Student: The target is a bacterial protein annotated as a pathogenicity locus, or possibly one domain of it: MKTNYSKPQVIKNLKVIPGVGDKTAGDLWTLGIRQVSDLQGKDPELLYHRLCHEAGYQIDRCMLYVLRCAVYYASNPVHDPNLLKWWNWKDHSDQAKPK

The starting binder is a nanobody: EVQLQASGGGLVQAGGSLRLSCAASGRSFSAYSVAWFRQAPGKEREFVTAITAFGGRTSYTDSVKGRFTISRDNAKNTVYLEMNSLKPEDTAVYYCATALATYLSSLRRESSLKYWGQGTQVTVSS

Predicted complex (target, then binder):
């Protein structure tokens, strides 16, 4: 039986994802994410772009790294512990300075 | 750490087809975006195509659009490059390379790719 959780409960449940606190879980709620499995198959670049669009400014790039980690977490039953550290998802080389 | 092996090259007549494979060793291949580059004799290595780790987004250099198709099979830790309607201009050593998930646009630049496979030769004769 499918359970419809309240927003506070959804936020609590999403915080199991490494790097996801109250603010990020709230952002995921805004994106329509209601459970960890809803992140399976999502594109963290598109999620980040949507958040920036909704906010009206470019959110700190660390949010993108957290989203990459979150999608990895949700999409894989077994995890490499190093890939559960959201800061390891930063861009390689000079991508950190996009136009 | 990821080790890559590109294979499937060979000699083919113009108009023919080949499928290249980029097989990876190591855990978590599904977290890596993959790009193909090629280097013709006497030329700089150039971007051909890429596929992202998440969302399966793809990019192609203009000269191969409609003829080449990139795909991935995470269960086999392999990315494929299907090359159809091959032209003599496609003759090159083809390399696959990876980076942990990143922007699709950054995969066009060699400096963004961390792990590189050995190349496989593709020769297209008239």
């Amino acid at each position: 039986m499918k359970t419809n959780y309240s927003k506070p409960q959804v936020i609590k449940n999403l915080k199991v994802i490494p790097g996801v606190g109250d603010k990020t879980a709230g952002d995921l709620w805004t994106l329509g994410i209601r459970q960890v499995s809803d992140l399976q198959g999502k594109d963290p670049e598109l999620l980040y772009h949507r958040l920036c669009h909704e906010a009206g400014y470019q959110i700190d790039r660390c949010m993108l790294y957290v989203l990459r980690c979150a999608v990895y977490y949700a999409s894989n039953p077994v995890h490499d512990p190093n890939l559960l550290k959201w800061w390891n998802w930063k861009d390689h080389s000079d991508q950190a300075k996009p136009k | 750490e990821v080790q890559l092996q590109a294979s499937g090259g060979g000699l083919v007549q113009a108009g023919g087809s080949l499928r290249l494979s980029c097989a990876a060793s190591g855990r978590s291949f599904s977290a890596y975006s993959v790009a193909w580059f090629r280097q013709a004799p006497g030329k700089e290595r150039e971007f051909v195509t890429a596929i992202t780790a998440f969302g399966g987004r793809t990019s192609y250099t203009d000269s191969v659009k409609g003829r080449f198709t990139i795909s991935r099979d995470n269960a086999k830790n392999t990315v494929y490059l299907e090359m159809n309607s091959l032209k003599p201009e496609d003759t090159a050593v083809y390399y696959c390379a990876t980076a942990l998930a990143t922007y699709l646009s950054s995969l066009r630049r060699e400096s963004s790719l961390k792990y590189w496979g050995q190349g496989t030769q593709v020769t297209v004769s008239s």

Numbering runs sequentially along each chain, with no antibody scheme. How does the binder sit?

Tutor: All three binding loops take part. In CDR1, Ser28 and Ser30 hydrogen-bond to target Tyr72 and Asn76. Binder Ala31, Phe54, Leu100 and Ala101 gather around target Trp89. Arg57 in CDR2 forms a salt bridge with target Asp43, while CDR3 also reaches target Glu45, Arg61, Asp91 and His92. These structures and every change in binding are computed, not measured.

Student: That design is our baseline, and the first step is A101L. In CDR3, Ala101 rests on target Trp89 and hydrogen-bonds through its backbone to Arg68. Is predicted binding up, down or flat?

Tutor: Far down. The binder can no longer be placed reliably, probably because leucine needs more room than there is beside Trp89.

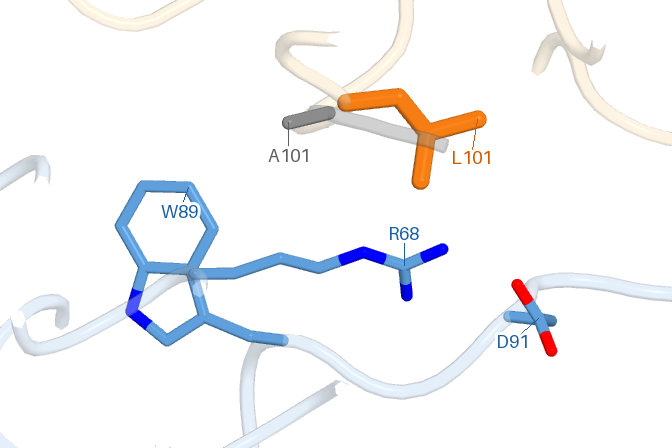
A101L near target Arg68, Trp89 and Asp91, with the old side chain gray, the new one orange and target residues blue. In every panel, a dashed line is a polar contact in that particular model; only those that persist from model to model count as bonds in the text.

Student: Ala31 in CDR1 lies against target Tyr72 and Trp89. Is the A31V variant predicted to bind more tightly than the baseline?

Tutor: No, more weakly. Valine keeps both contacts, but binder Ser30 and Tyr103 lose their hydrogen bonds to target Asn76 and Arg61. The extra bulk may nudge the binder out of position.

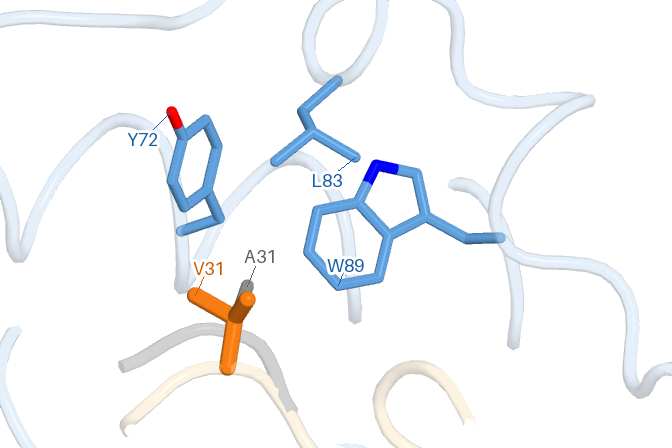
A31V with target Tyr72, Leu83 and Trp89.

Student: Phe54 in CDR2 nestles among target Pro44, Val71, Tyr72 and Trp89. Does F54K give the target a stronger predicted partner?

Tutor: A much weaker one, with no dependable binding arrangement. Lysine likely suffers both from losing the ring and from bringing charge into a hydrophobic patch.

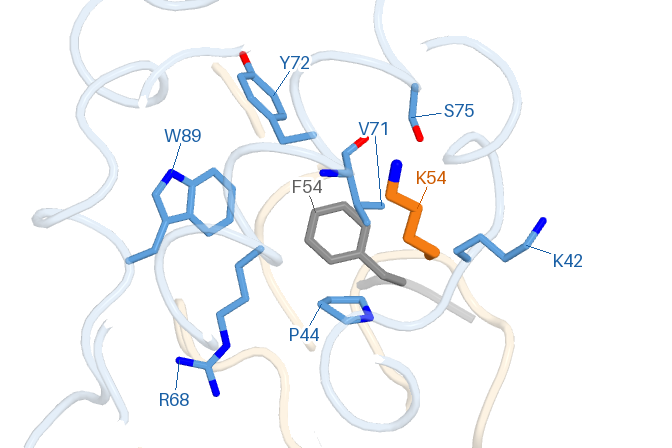
F54K laid onto the baseline's pose, with target Pro44, Val71, Tyr72 and Trp89.

Student: Next is S30T/L113A. Ser30 hydrogen-bonds to target Asn76, and Leu113 in CDR3 grazes target His92. Up, down or flat?

Tutor: Predicted binding is down. Threonine keeps the hydrogen bond, while Ala113 has no lasting contact. Either change could be responsible.

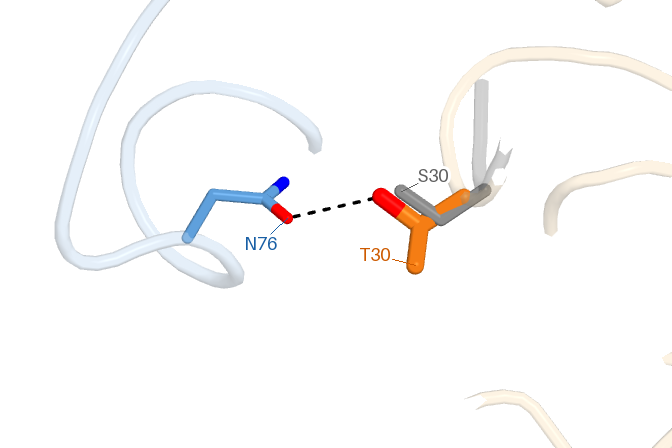
S30T beside target Asn76.

Student: In CDR1, Ser28 hydrogen-bonds to target Tyr72, and Ala31 meets Tyr72 and Trp89. Should S28K/A31M bind more tightly?

Tutor: No, the prediction is far weaker, and the binder's placement becomes uncertain. Crowding by methionine would fit the valine result, but Lys28 may contribute too.

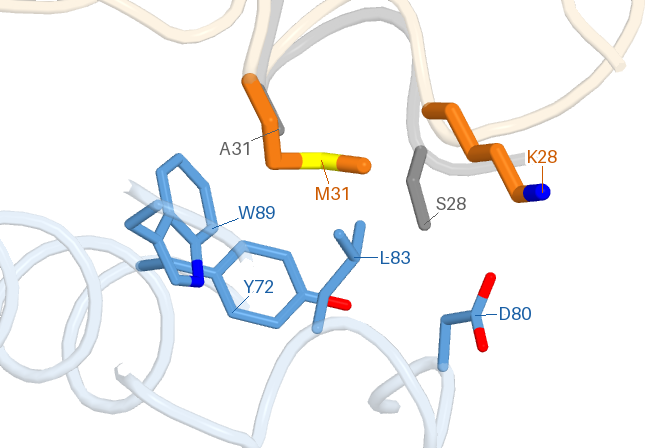
S28K/A31M with target Tyr72, Asp80, Leu83 and Trp89.

Student: Arg27 in CDR1 brushes target Asp80, and Thr102 in CDR3 hydrogen-bonds to target Asp91. Does R27L/T102I make a stronger partner?

Tutor: A far weaker one in the prediction, without a trustworthy pose. Both changes replace polar groups near aspartates with hydrocarbon, which plausibly hurts, though their effects cannot be separated.

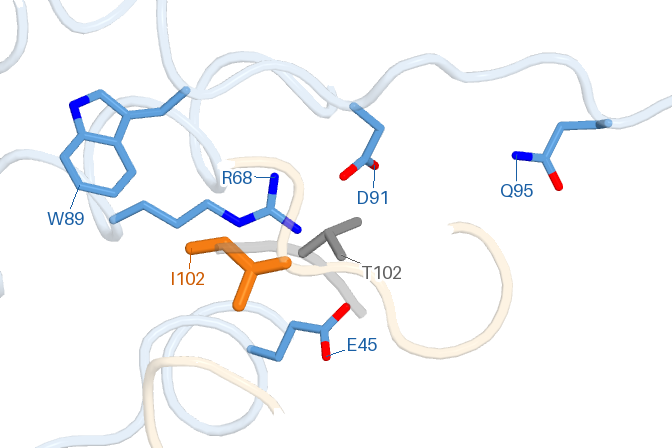
T102I with target Glu45, Arg68, Trp89 and Asp91.

Student: Gly55 in CDR2 just reaches target Gly41 and Lys42. Which way does binding go after G55D?

Tutor: Sharply down, as predicted binding goes, and no clear pose emerges. The new negative charge may be repelled by nearby target Asp43.

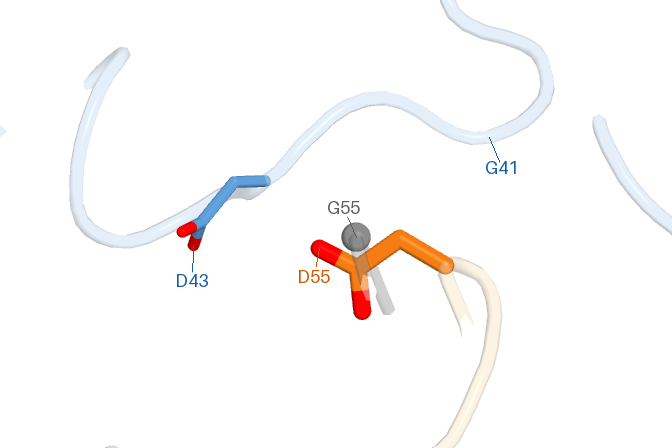
G55D near target Gly41 and Asp43.

Student: At that same lightly touching glycine, does G55H bind more tightly than the baseline?

Tutor: No, predicted binding is weaker. Histidine leans on target Asp43, but its ring may be too bulky for this part of the loop.

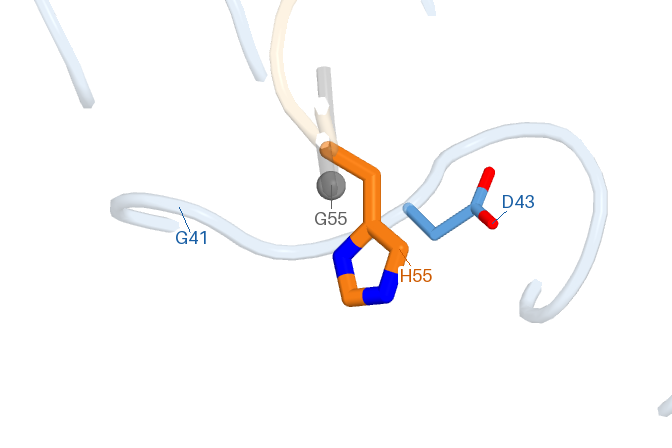
G55H near target Gly41 and Asp43.

Student: A101G/L113Y changes the alanine at target Arg68 and Trp89, and the leucine grazing His92. Is this a stronger partner?

Tutor: It is predicted to be weaker. The pose shifts: Gly101 only skims Trp89, binder Ala31 loses it, and Tyr113 brushes target His92 and Gln95. Binder Tyr103 trades its Glu45 contact and Arg61 hydrogen bond for packing on Arg68, while binder Ser105 bonds to Glu45. The alanine methyl may help seat the binder, though Tyr113 confounds that reading.

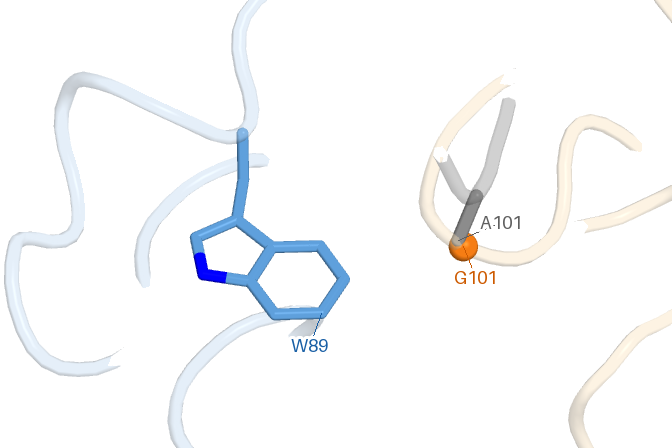
A101G beside target Trp89.

Student: What about L113E alone, replacing that slight contact with target His92? Up, down or flat?

Tutor: Down, by prediction. Glutamate still just grazes His92. Binder Phe54 exchanges target Tyr72 for Arg68, and binder Arg57 gains a salt bridge to Glu45. The effect looks indirect, perhaps through the shape of CDR3.

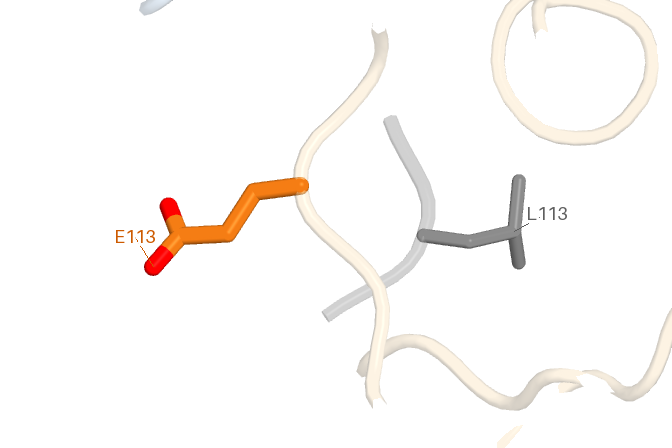
L113E, with the old binder laid onto the new pose and no target residue close enough to draw.

Student: Gly55 skims target Gly41 and Lys42. Tyr103 in CDR3 lies against target Glu45, Arg61 and Leu64, and hydrogen-bonds to Arg61. Does G55S/Y103T bind more tightly?

Tutor: Yes, it is predicted to, and it becomes the baseline. Ser55 touches and hydrogen-bonds to target Asp43, while Thr103 keeps only the Glu45 contact. A small neutral donor plausibly suits Asp43 better than aspartate or histidine does, but neither change can take the credit alone.

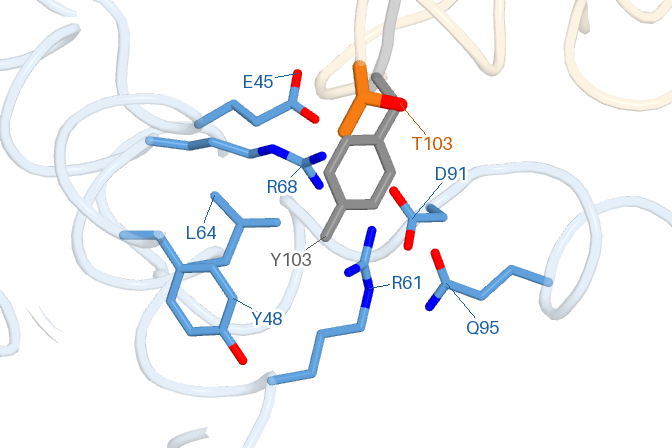
Y103T with target Glu45, Arg61, Leu64 and Asp91.

Student: Phe54 sits among target Pro44, Val71, Tyr72 and Trp89, and Ser112 in CDR3 brushes His92. Does F54W/S112V give a stronger partner than this new baseline?

Tutor: A much weaker one is predicted, with no reliable placement. Tryptophan may overfill the space that phenylalanine occupies, although Val112 could share the blame.

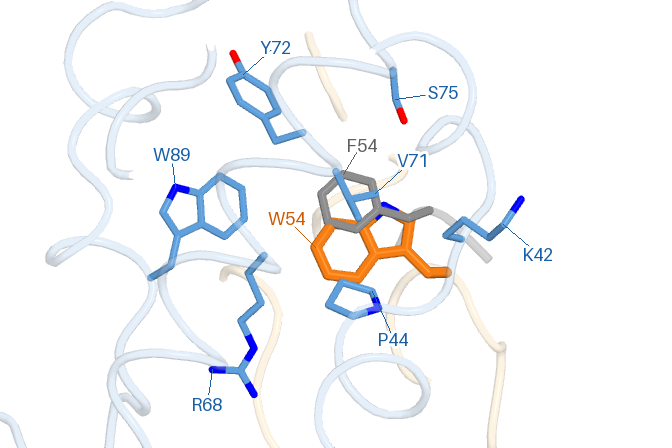
F54W with target Pro44, Val71, Tyr72 and Trp89.

Student: Arg57 lies against target Asp43 and Leu46, forming a salt bridge with Asp43. Up, down or flat after R57Y?

Tutor: Predicted binding falls steeply. Tyrosine manages a hydrogen bond to Asp43, but the salt bridge and packing are gone, and binder Thr103 loses target Glu45. Positive charge seems important beside these acids.

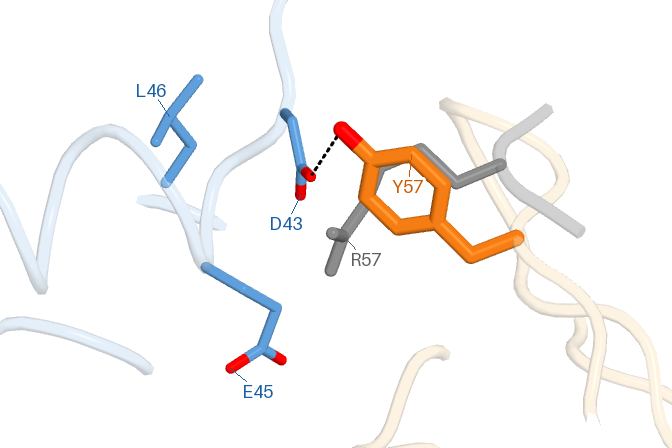
R57Y with target Asp43, Glu45 and Leu46.

Student: Ser30 hydrogen-bonds to target Asn76. Is S30N expected to bind more tightly?

Tutor: Yes, and it joins the baseline. Asn30 bonds to the same partner, so the contacts don't explain the gain. Its longer amide side chain may offer better geometry.

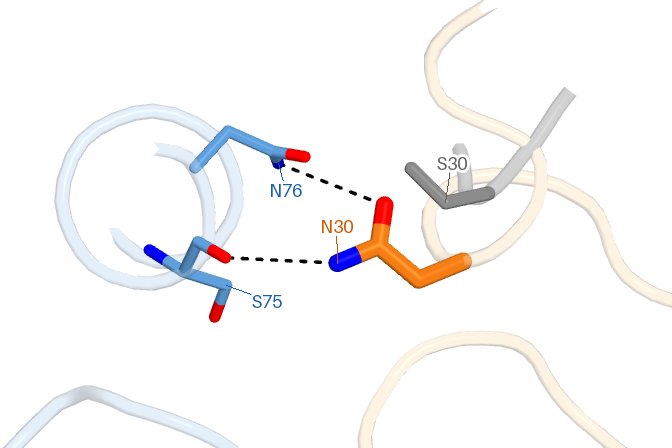
S30N beside target Ser75 and Asn76.

Student: In CDR3, Ser112 brushes target His92 and Lys114 rests against it. Does S112V/K114L make a stronger partner?

Tutor: A weaker one, the prediction says. Val112 still brushes His92, but Leu114 meets target Gln95 instead. Losing the lysine's contact may matter, though the valine is not tested alone.

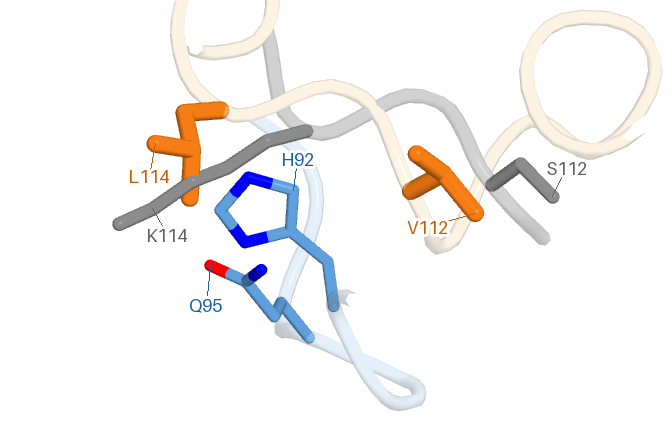
S112V/K114L with target His92 and Gln95.

Student: Leu104 in CDR3 makes only slight contact with target Glu45. Where does L104F take binding?

Tutor: Up in the prediction, so the baseline keeps it. Phe104 makes a backbone hydrogen bond to Glu45. Binder Arg57 gains packing on target Leu46, while binder Thr103 loses its Glu45 contact. Since the new bond uses the backbone, the ring probably helps by positioning the loop.

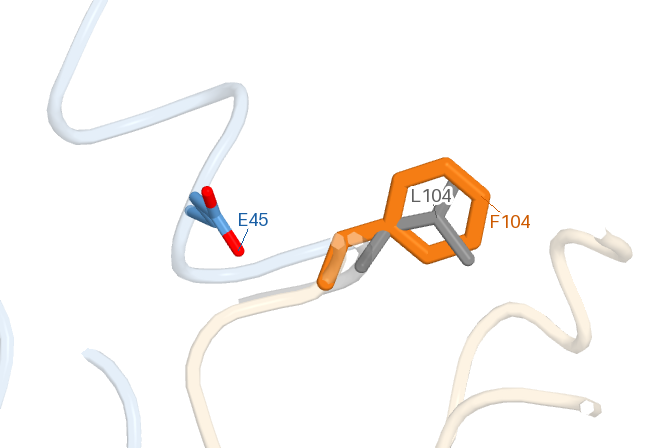
L104F beside target Glu45.

Student: Ser111 in CDR3 skims the target loop from His92 to Gln95. Does S111D bind more tightly?

Tutor: No, predicted binding is essentially unchanged, and serine stays. Aspartate lightly touches target His92 and Ser93, suggesting that this edge of the interface contributes little.

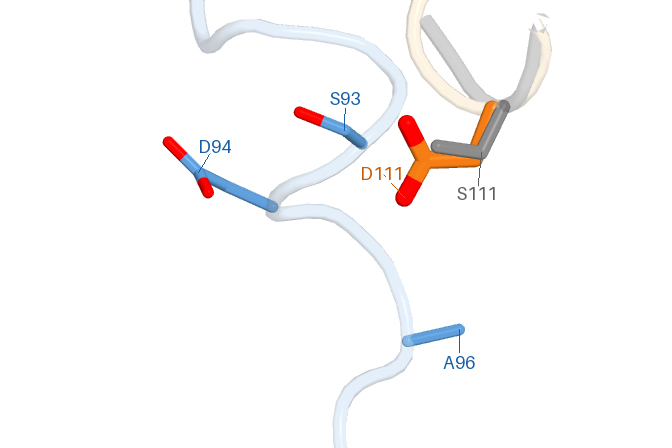
S111D near target Ser93, Asp94 and Ala96.

Student: Asn30 holds the hydrogen bond to target Asn76. Would N30Y give a stronger partner?

Tutor: A weaker one is expected. Tyr30 keeps the bond and adds packing on target Tyr72 and Asn76. However, binder Thr103 loses the hydrogen bonds it now makes to target Arg61 and Asp91, while regaining Glu45. The large ring may tilt the binder, buying local contact at a cost elsewhere.

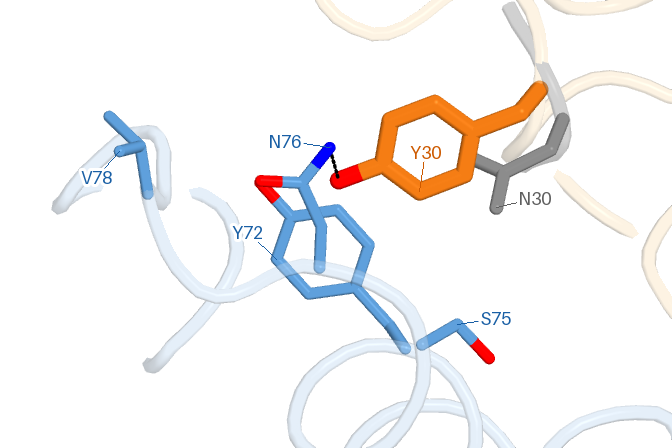
N30Y with target Tyr72, Ser75, Asn76 and Val78.

Student: Glu110 in CDR3 has no consistent contact with the target. Up, down or flat after E110Y?

Tutor: The prediction is down. Tyrosine finds no lasting contact either, and binder Thr103 loses its backbone hydrogen bond to target Asp91, perhaps because the loop adjusts.

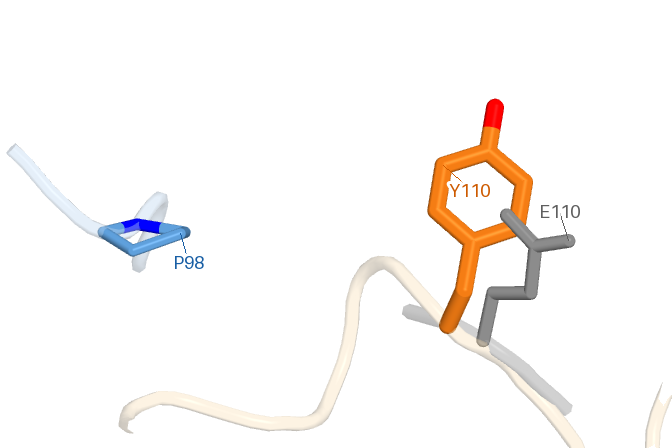
E110Y near target Pro98.

Student: Which design comes out best overall?

Tutor: The one carrying S30N/G55S/Y103T/L104F. Its predicted binding is far better than the start's, and its interface is modelled with confidence.

Its sequence is: EVQLQASGGGLVQAGGSLRLSCAASGRSFNAYSVAWFRQAPGKEREFVTAITAFSGRTSYTDSVKGRFTISRDNAKNTVYLEMNSLKPEDTAVYYCATALATTFSSLRRESSLKYWGQGTQVTVSS

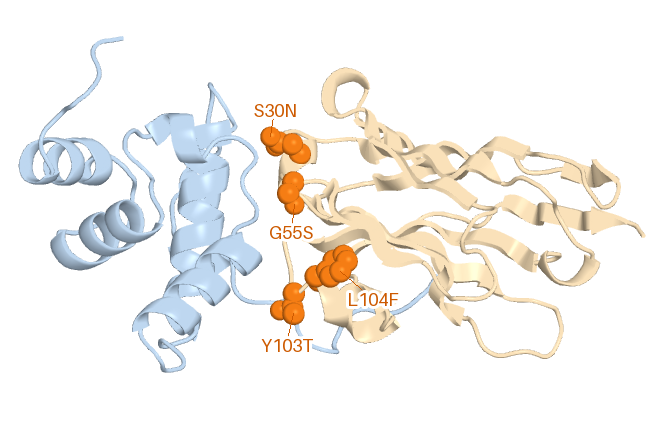
The final complex, with the target pale blue, the binder pale orange and side chains that differ from the start as orange spheres.

Student: So what does this target want from a binder?

Tutor: The predictions favor a closely fitted hydrophobic core around target Tyr72 and Trp89. That means phenylalanine at binder position 54, alanines at 31 and 101, and Leu100, which meets Leu83 and Trp89 but is never varied here.

Around that core, they favor matched polar groups. Binder Arg57 pairs with target Asp43 and Glu45, and a small neutral Ser55 bonds to Asp43. Asn30 meets target Asn76, Thr102 and Thr103 bond to target Asp91, and Thr103 also reaches Arg61. Phe104 presents its backbone to Glu45, and Lys114 rests on His92. The cases for positions 55, 102, 103 and 114 rest partly or wholly on paired changes.

The predictions argue against enlarging the core alanines, putting lysine at 54, removing the charge at 57, placing an acid or histidine at 55, or using tyrosine at 30. They also advise care at binder positions 110 and 113, where side chains that hardly meet the target still seem to influence contacts elsewhere.